# Editing an antibody against a Pseudomonas COG4315 lipoprotein

The antibody covers a surface made mostly of loops, with a short helical stretch and some strand residues, where aromatic side chains mix with polar and charged ones. This surface belongs to a predicted COG4315 family lipoprotein from Pseudomonas.

Target: MRLLPYLALLSLCSLSACGSAMAPATSAQTDKGPVLVDGKGMTLYTFERDKNGQSLCNGNCLQKWPALLAPDGAQPHGDWTVITRRDGALQWAYKGQPLYTWYQDSKPGETTGDNEGDVWHLARP

Starting antibody: VH: QVQLQQWGAGLLKPSETLSLTCGVYGESLNGKVWSWVRQPPGKRLEWIGEINHKGITVYHPSLKSRVTISLDMSKNQFSLNLTSVTAADTAVYFCARKDKPLSWAMDPWGQGTLVTVSS VL: DIQMTQSPSFVSASVGDRVTITCRASQGITRNVAWYQQKPGKAPKLVIYAASNLHSGVPSRFSGSGSGTEFTLTISSLQPEDFATYYCQHIFHDSSFGQGTKLEIK

All structures and changes in binding here come from computation, and none has been checked by experiment. Numbering is sequential along each chain. Antibody residues are labelled heavy or light; all others are the target's. Each variant is compared with the template, the best design so far.

## Variant 1

Heavy Lys54 hydrogen-bonds to the target's Gln104 backbone, and heavy Tyr59's backbone to Asn60. Light Asn32 bonds to Arg49 and Gly117, while light Asp94 touches Asn60. What follows from heavy Lys54 to Arg, heavy Tyr59 to Trp, light Asn32 to Phe and light Asp94 to Gln?

Result: Predicted affinity decreases sharply. No reliable binding arrangement emerges, so no single edit can be blamed.

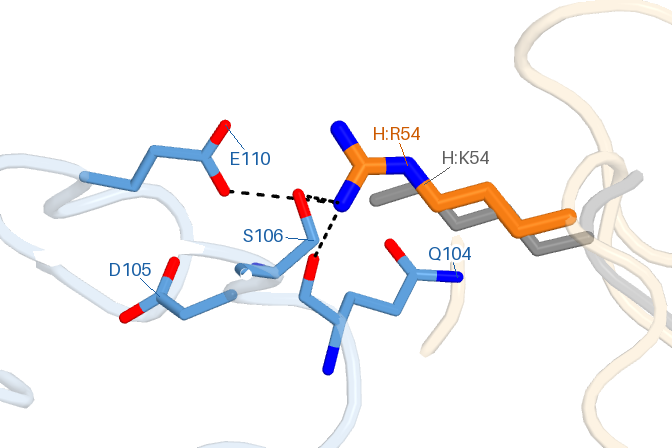
Heavy Lys54 to Arg beside target Gln104, Asp105, Ser106 and Glu110, with old side chains gray, new ones orange and target residues blue. The close-ups each come from a single predicted structure, whose polar contacts are dashed; the discussion ignores those that don't recur across predictions.

## Variant 2

Heavy Val58, in CDR-H2, rests against target Asn60 and Lys64. What does Val58 to Arg do?

Result: There is a large decrease in predicted affinity, and the complex cannot be modelled confidently. A long, positive side chain probably fits poorly beside Lys64.

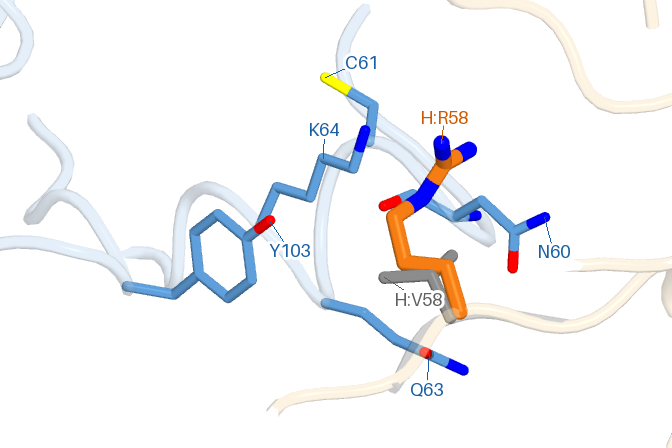
Heavy Val58 to Arg, overlaid on the earlier pose, near target Asn60, Gln63 and Lys64.

## Variant 3

Light Ile29, in CDR-L1, touches target Arg49 and bonds to it through its backbone; light His90 only grazes Arg49. How do Ile29 to Trp and His90 to Gln fare together?

Result: Predicted affinity increases greatly, making this the template. Light Trp29 lies against Phe47, Arg49 and Leu56, while light Gln90 has no lasting contact. The broad ring may help, but hydrogen bonds from CDR-H2 also rearrange.

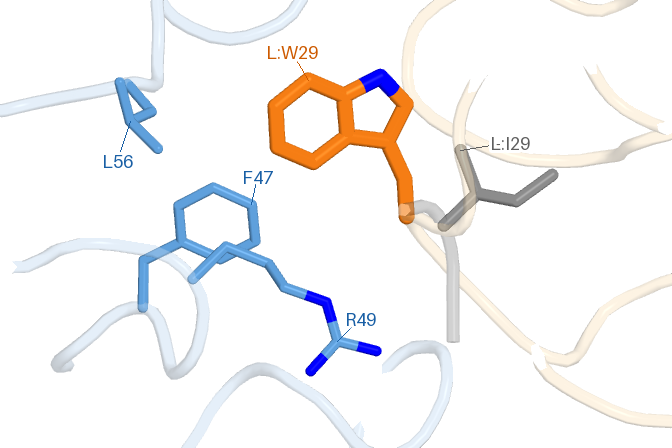
Light Ile29 to Trp with target Phe47, Arg49 and Leu56.

## Variant 4

Light Asp94 touches and hydrogen-bonds to target Asn60. Heavy His53, heavy Met106 and light Val33 make no stable target contact. What comes of heavy His53 to Phe, heavy Met106 to Ala, light Val33 to Leu and light Asp94 to Ser?

Result: Predicted affinity increases, and all four edits are kept. Heavy Phe53 now covers Gln104 and Ser106, and light Ser94 preserves the Asn60 bond. The extra packing plausibly helps, though its share is unknown.

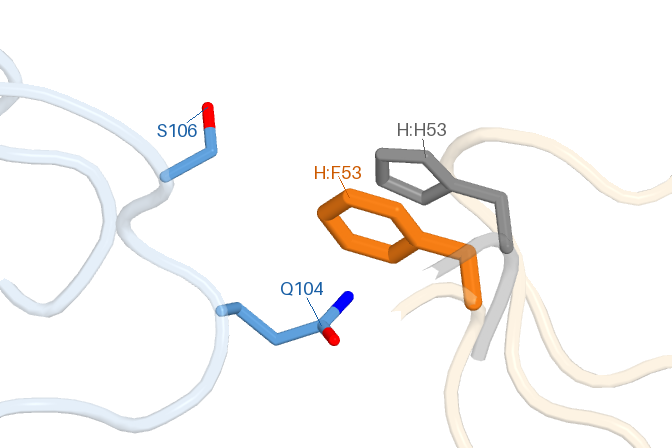
Heavy His53 to Phe with target Gln104 and Ser106.

## Variant 5

Heavy Asn52 hydrogen-bonds to target Gln104 and the Tyr103 backbone, and heavy Lys54 to the Tyr103 and Asp105 backbones. What happens with Asn52 to Gln and Lys54 to Arg?

Result: Predicted affinity decreases steeply. Heavy Arg54 keeps its bonds, but heavy Gln52 merely touches its partners and heavy Phe53 loses its packing. Asparagine's shorter reach may suit this loop.

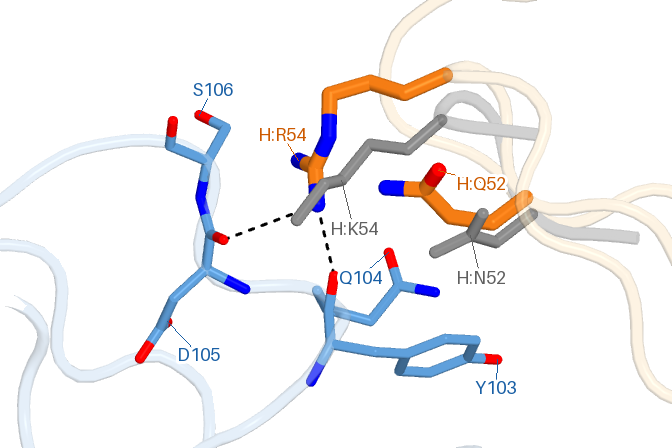
Heavy Asn52 to Gln and Lys54 to Arg along target Tyr103 to Ser106.

## Variant 6

Heavy Gly31 skims target Gln104, heavy Asn52 bonds to Tyr103 and Gln104, heavy Val58 touches Asn60 and Lys64, and heavy Tyr59's backbone bonds to Asn60. What about Gly31 to Ser, Asn52 to Asp, Val58 to Gly and Tyr59 to Asp?

Result: Predicted affinity decreases greatly, with no dependable pose. Losing asparagine's hydrogen-bond donor and valine's packing could both contribute.

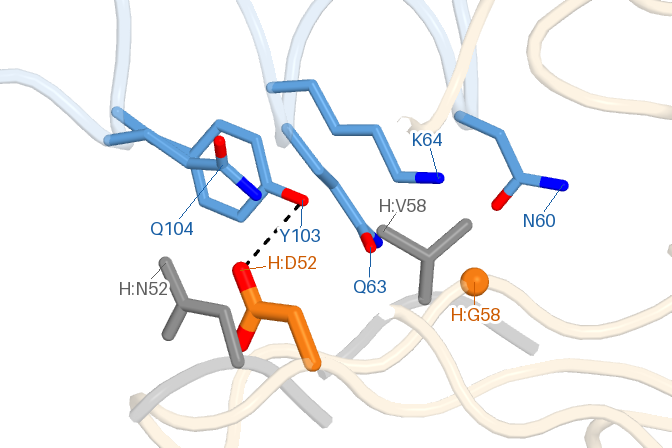
Heavy Asn52 to Asp and Val58 to Gly near target Asn60, Lys64, Tyr103 and Gln104.

## Variant 7

Heavy Val58 sits against target Asn60 and Lys64. Light Phe92, in CDR-L3, touches Phe47 and Val119, its backbone bonding to Lys64. How do Val58 to Ile and Phe92 to Met compare?

Result: Predicted affinity decreases. Heavy Ile58 adds contact with Gln63, but light Met92 misses Val119 and heavy Asn52 loses its bonds. A flexible chain may replace the ring poorly, or isoleucine may displace CDR-H2.

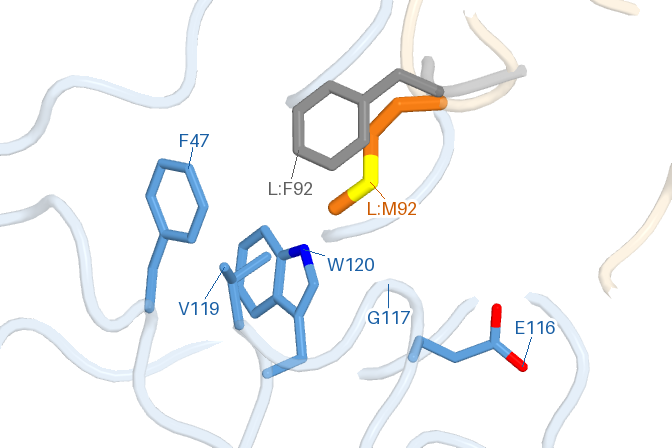
Light Phe92 to Met near target Phe47, Val119 and Trp120.

## Variant 8

Light Gln90 has no persistent target contact. What does Gln90 to His, restoring the starting residue, do?

Result: This edit increases predicted affinity and joins the template. Light His90 makes no stable contact either, but light Trp29 regains a contact with Leu56, suggesting an indirect effect on loop shape. Variant 3's gain therefore probably came from the tryptophan.

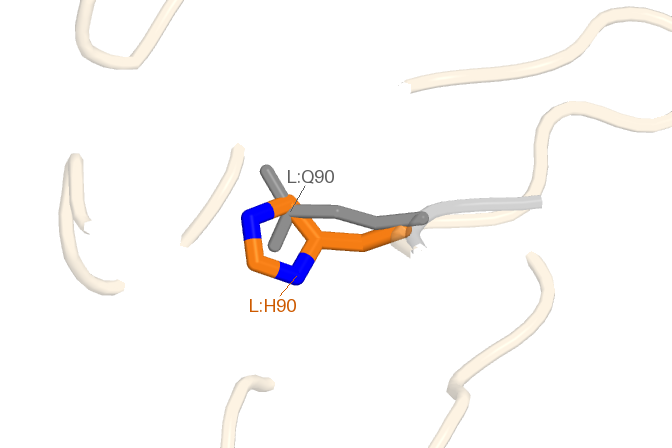
Light Gln90 to His, with no target residue close enough to draw.

## Variant 9

Heavy Thr57 bonds through its backbone to target Gln63. Light Phe92 touches Phe47 and makes a backbone bond to Lys64. What follows from Thr57 to Gln and Phe92 to Trp?

Result: Predicted affinity is essentially unchanged, so the template stays. Both backbone bonds survive, and light Trp92 also reaches Val119. The site appears to accept a larger ring.

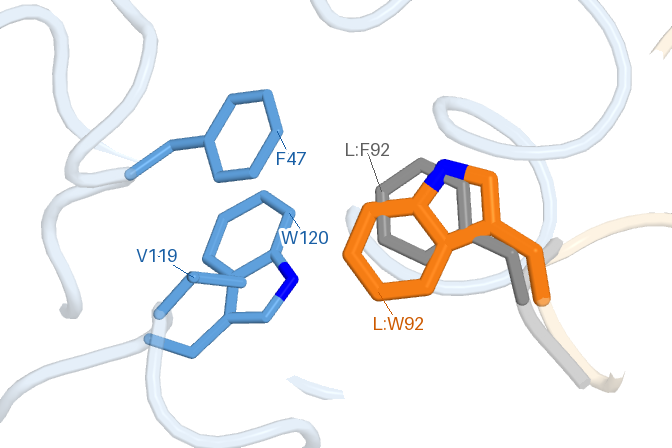
Light Phe92 to Trp with target Phe47, Val119 and Trp120.

## Variant 10

Heavy Val58 nestles against target Asn60, Gln63 and Lys64, and light Gly28's backbone bonds to Arg49. What comes of Val58 to Asn and Gly28 to Glu?

Result: A large decrease in predicted affinity follows. Light Glu28 forms a salt bridge with Arg49, but the antibody shifts, heavy Asn58 leaves Asn60 and Gln63, and heavy Glu50 loses its bridge to Lys64. The new charge pair apparently cannot offset the disturbance.

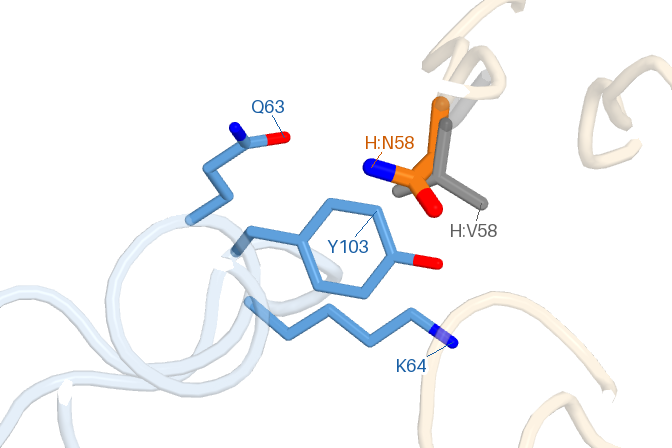
Heavy Val58 to Asn, with the old binder overlaid on the new pose, near target Gln63, Lys64 and Tyr103.

## Variant 11

Light Asn32 now only brushes target Gly117. What does Asn32 to Ser do?

Result: Predicted affinity decreases. Light Ser32 brushes Gly117 too, while heavy Gly31 and heavy Asn52 lose hydrogen bonds. The local contacts do not explain these distant losses.

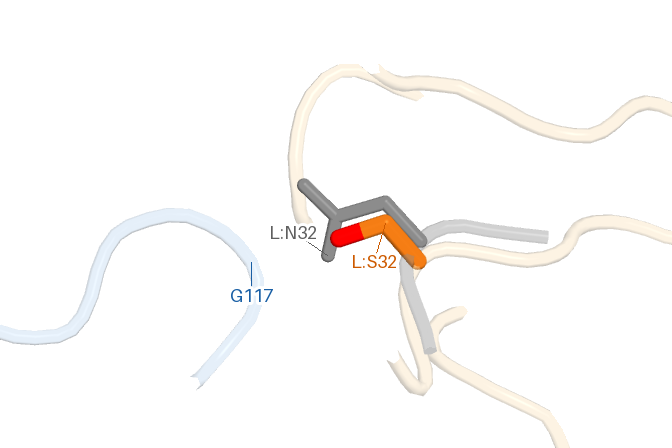
Light Asn32 to Ser beside target Gly117.

## Variant 12

Heavy Lys100, in CDR-H3, pairs with target Glu116 and bonds to Thr112's backbone. Light Trp29 covers Phe47, Arg49 and Leu56, and light Thr30 bonds to Gly117's backbone. How do Lys100 to Tyr, Trp29 to Glu and Thr30 to Asn fare?

Result: Predicted affinity decreases heavily. Heavy Tyr100 loses both of lysine's interactions, light Glu29 trades packing for an Arg49 salt bridge, and light Asn30 touches Gly117 and Val119 without bonding. Leaving Glu116 without its positive partner is one likely cost.

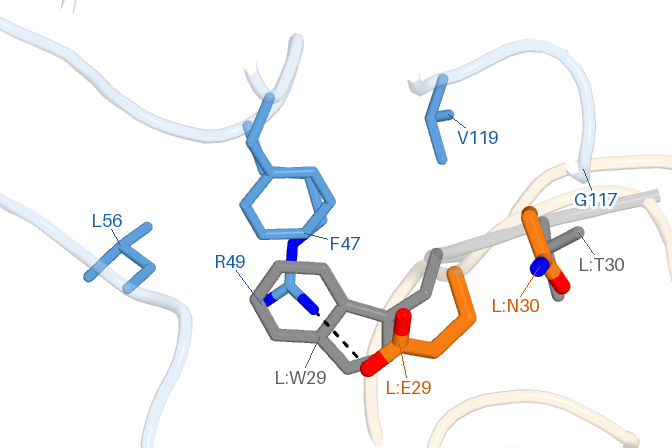
Light Trp29 to Glu and Thr30 to Asn near target Phe47, Arg49, Leu56, Gly117 and Val119.

## Variant 13

Light Trp29 still covers target Phe47, Arg49 and Leu56, light Asn32 skims Gly117, and light Ile91 has no stable contact. What happens with Trp29 to Ile, Asn32 to Ser and Ile91 to Asn?

Result: Predicted affinity increases, and all three edits carry forward. The new residues hardly meet the target, but light Thr30 gains contact with Asp118, light Phe92 moves from Phe47 to Arg49, and light His93 reaches Phe47. The light loops may settle differently together, since the serine alone was unfavorable.

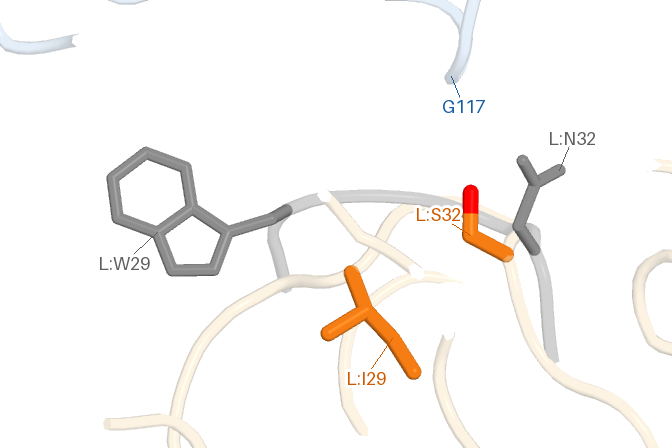
Light Trp29 to Ile and Asn32 to Ser near target Gly117, with the old binder overlaid on the new pose.

## Variant 14

Heavy Asn52 hydrogen-bonds to target Tyr103 and Gln104, and light Gly28's backbone to Arg49. What about Asn52 to Ile and Gly28 to Phe?

Result: Predicted affinity decreases sharply. Both replacements touch the same partners without bonding, and heavy Phe53 loses its packing. Nonpolar contact seems a poor substitute for these bonds.

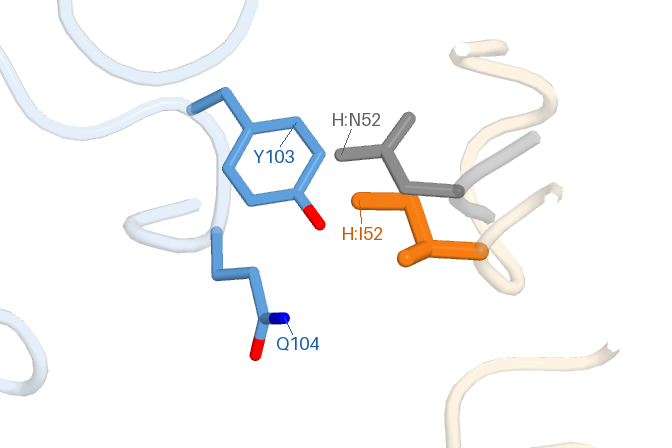
Heavy Asn52 to Ile with target Tyr103 and Gln104.

## Variant 15

Heavy Lys32 grazes target Gln104, light Ile29 grazes Arg49, and light Phe92 lies against Arg49 and Val119. What follows from Lys32 to Tyr, Ile29 to Val and Phe92 to His?

Result: The decrease in predicted affinity is large. Heavy Tyr32 and light Val29 remain marginal contacts, while light His92 bonds to Arg49 but leaves Val119. A smaller, polar ring may suit this partly hydrophobic patch less well.

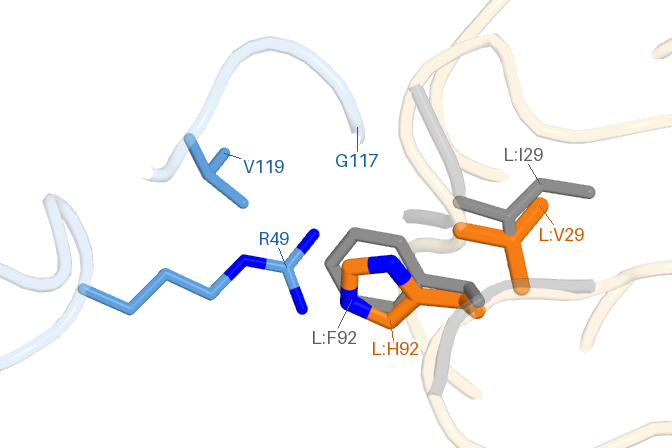
Light Phe92 to His and Ile29 to Val near target Arg49, Gly117 and Val119.

## Variant 16

Light Ser94 hydrogen-bonds to target Asn60. What does Ser94 to Arg do?

Result: Predicted affinity decreases greatly. Light Arg94 touches Asn60 without bonding, and two links vanish: heavy Thr57 to Gln63 and light Arg31 to Asp118. Arginine is probably too long here.

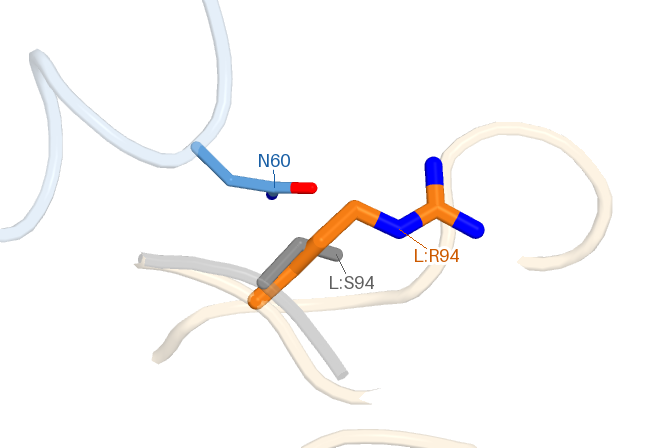
Light Ser94 to Arg beside target Asn60.

## What the predictions favor

Variant 13 is the best design, with a confidently modelled interface and predicted affinity far above the start. It carries heavy Phe53 and Ala106, and light Ser32, Leu33, Asn91 and Ser94.

Final antibody: VH: QVQLQQWGAGLLKPSETLSLTCGVYGESLNGKVWSWVRQPPGKRLEWIGEINFKGITVYHPSLKSRVTISLDMSKNQFSLNLTSVTAADTAVYFCARKDKPLSWAADPWGQGTLVTVSS VL: DIQMTQSPSFVSASVGDRVTITCRASQGITRSLAWYQQKPGKAPKLVIYAASNLHSGVPSRFSGSGSGTEFTLTISSLQPEDFATYYCQHNFHSSSFGQGTKLEIK

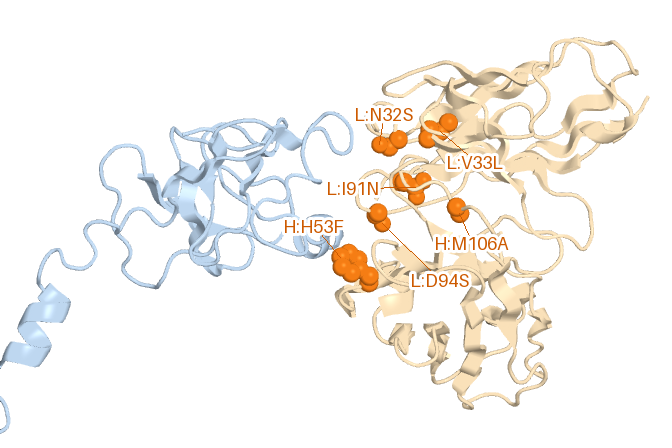
The final complex, with the target pale blue, the binder pale orange and side chains that differ from the start as orange spheres.

Along the target's Tyr103 to Ser106 loop, the predictions favor hydrogen bonding from heavy Asn52 and Lys54, with an aromatic ring at heavy 53. Around Asn60 to Lys64, they favor compact valine at heavy 58 and a short hydrogen-bonding residue at light 94. Opposite charges pair heavy Glu50 with Lys64, heavy Lys100 with Glu116, and light Arg31 with Asp118. The patch around Phe47, Arg49, Val119 and Trp120 suits a large, nonpolar ring at light 92, alongside light His93.

The clearest edits to avoid are arginine at heavy 58 or light 94. Replacing heavy Asn52 or light Gly28, or adding glutamate opposite Arg49, also accompanies lower predicted affinity, though always in combination with other edits.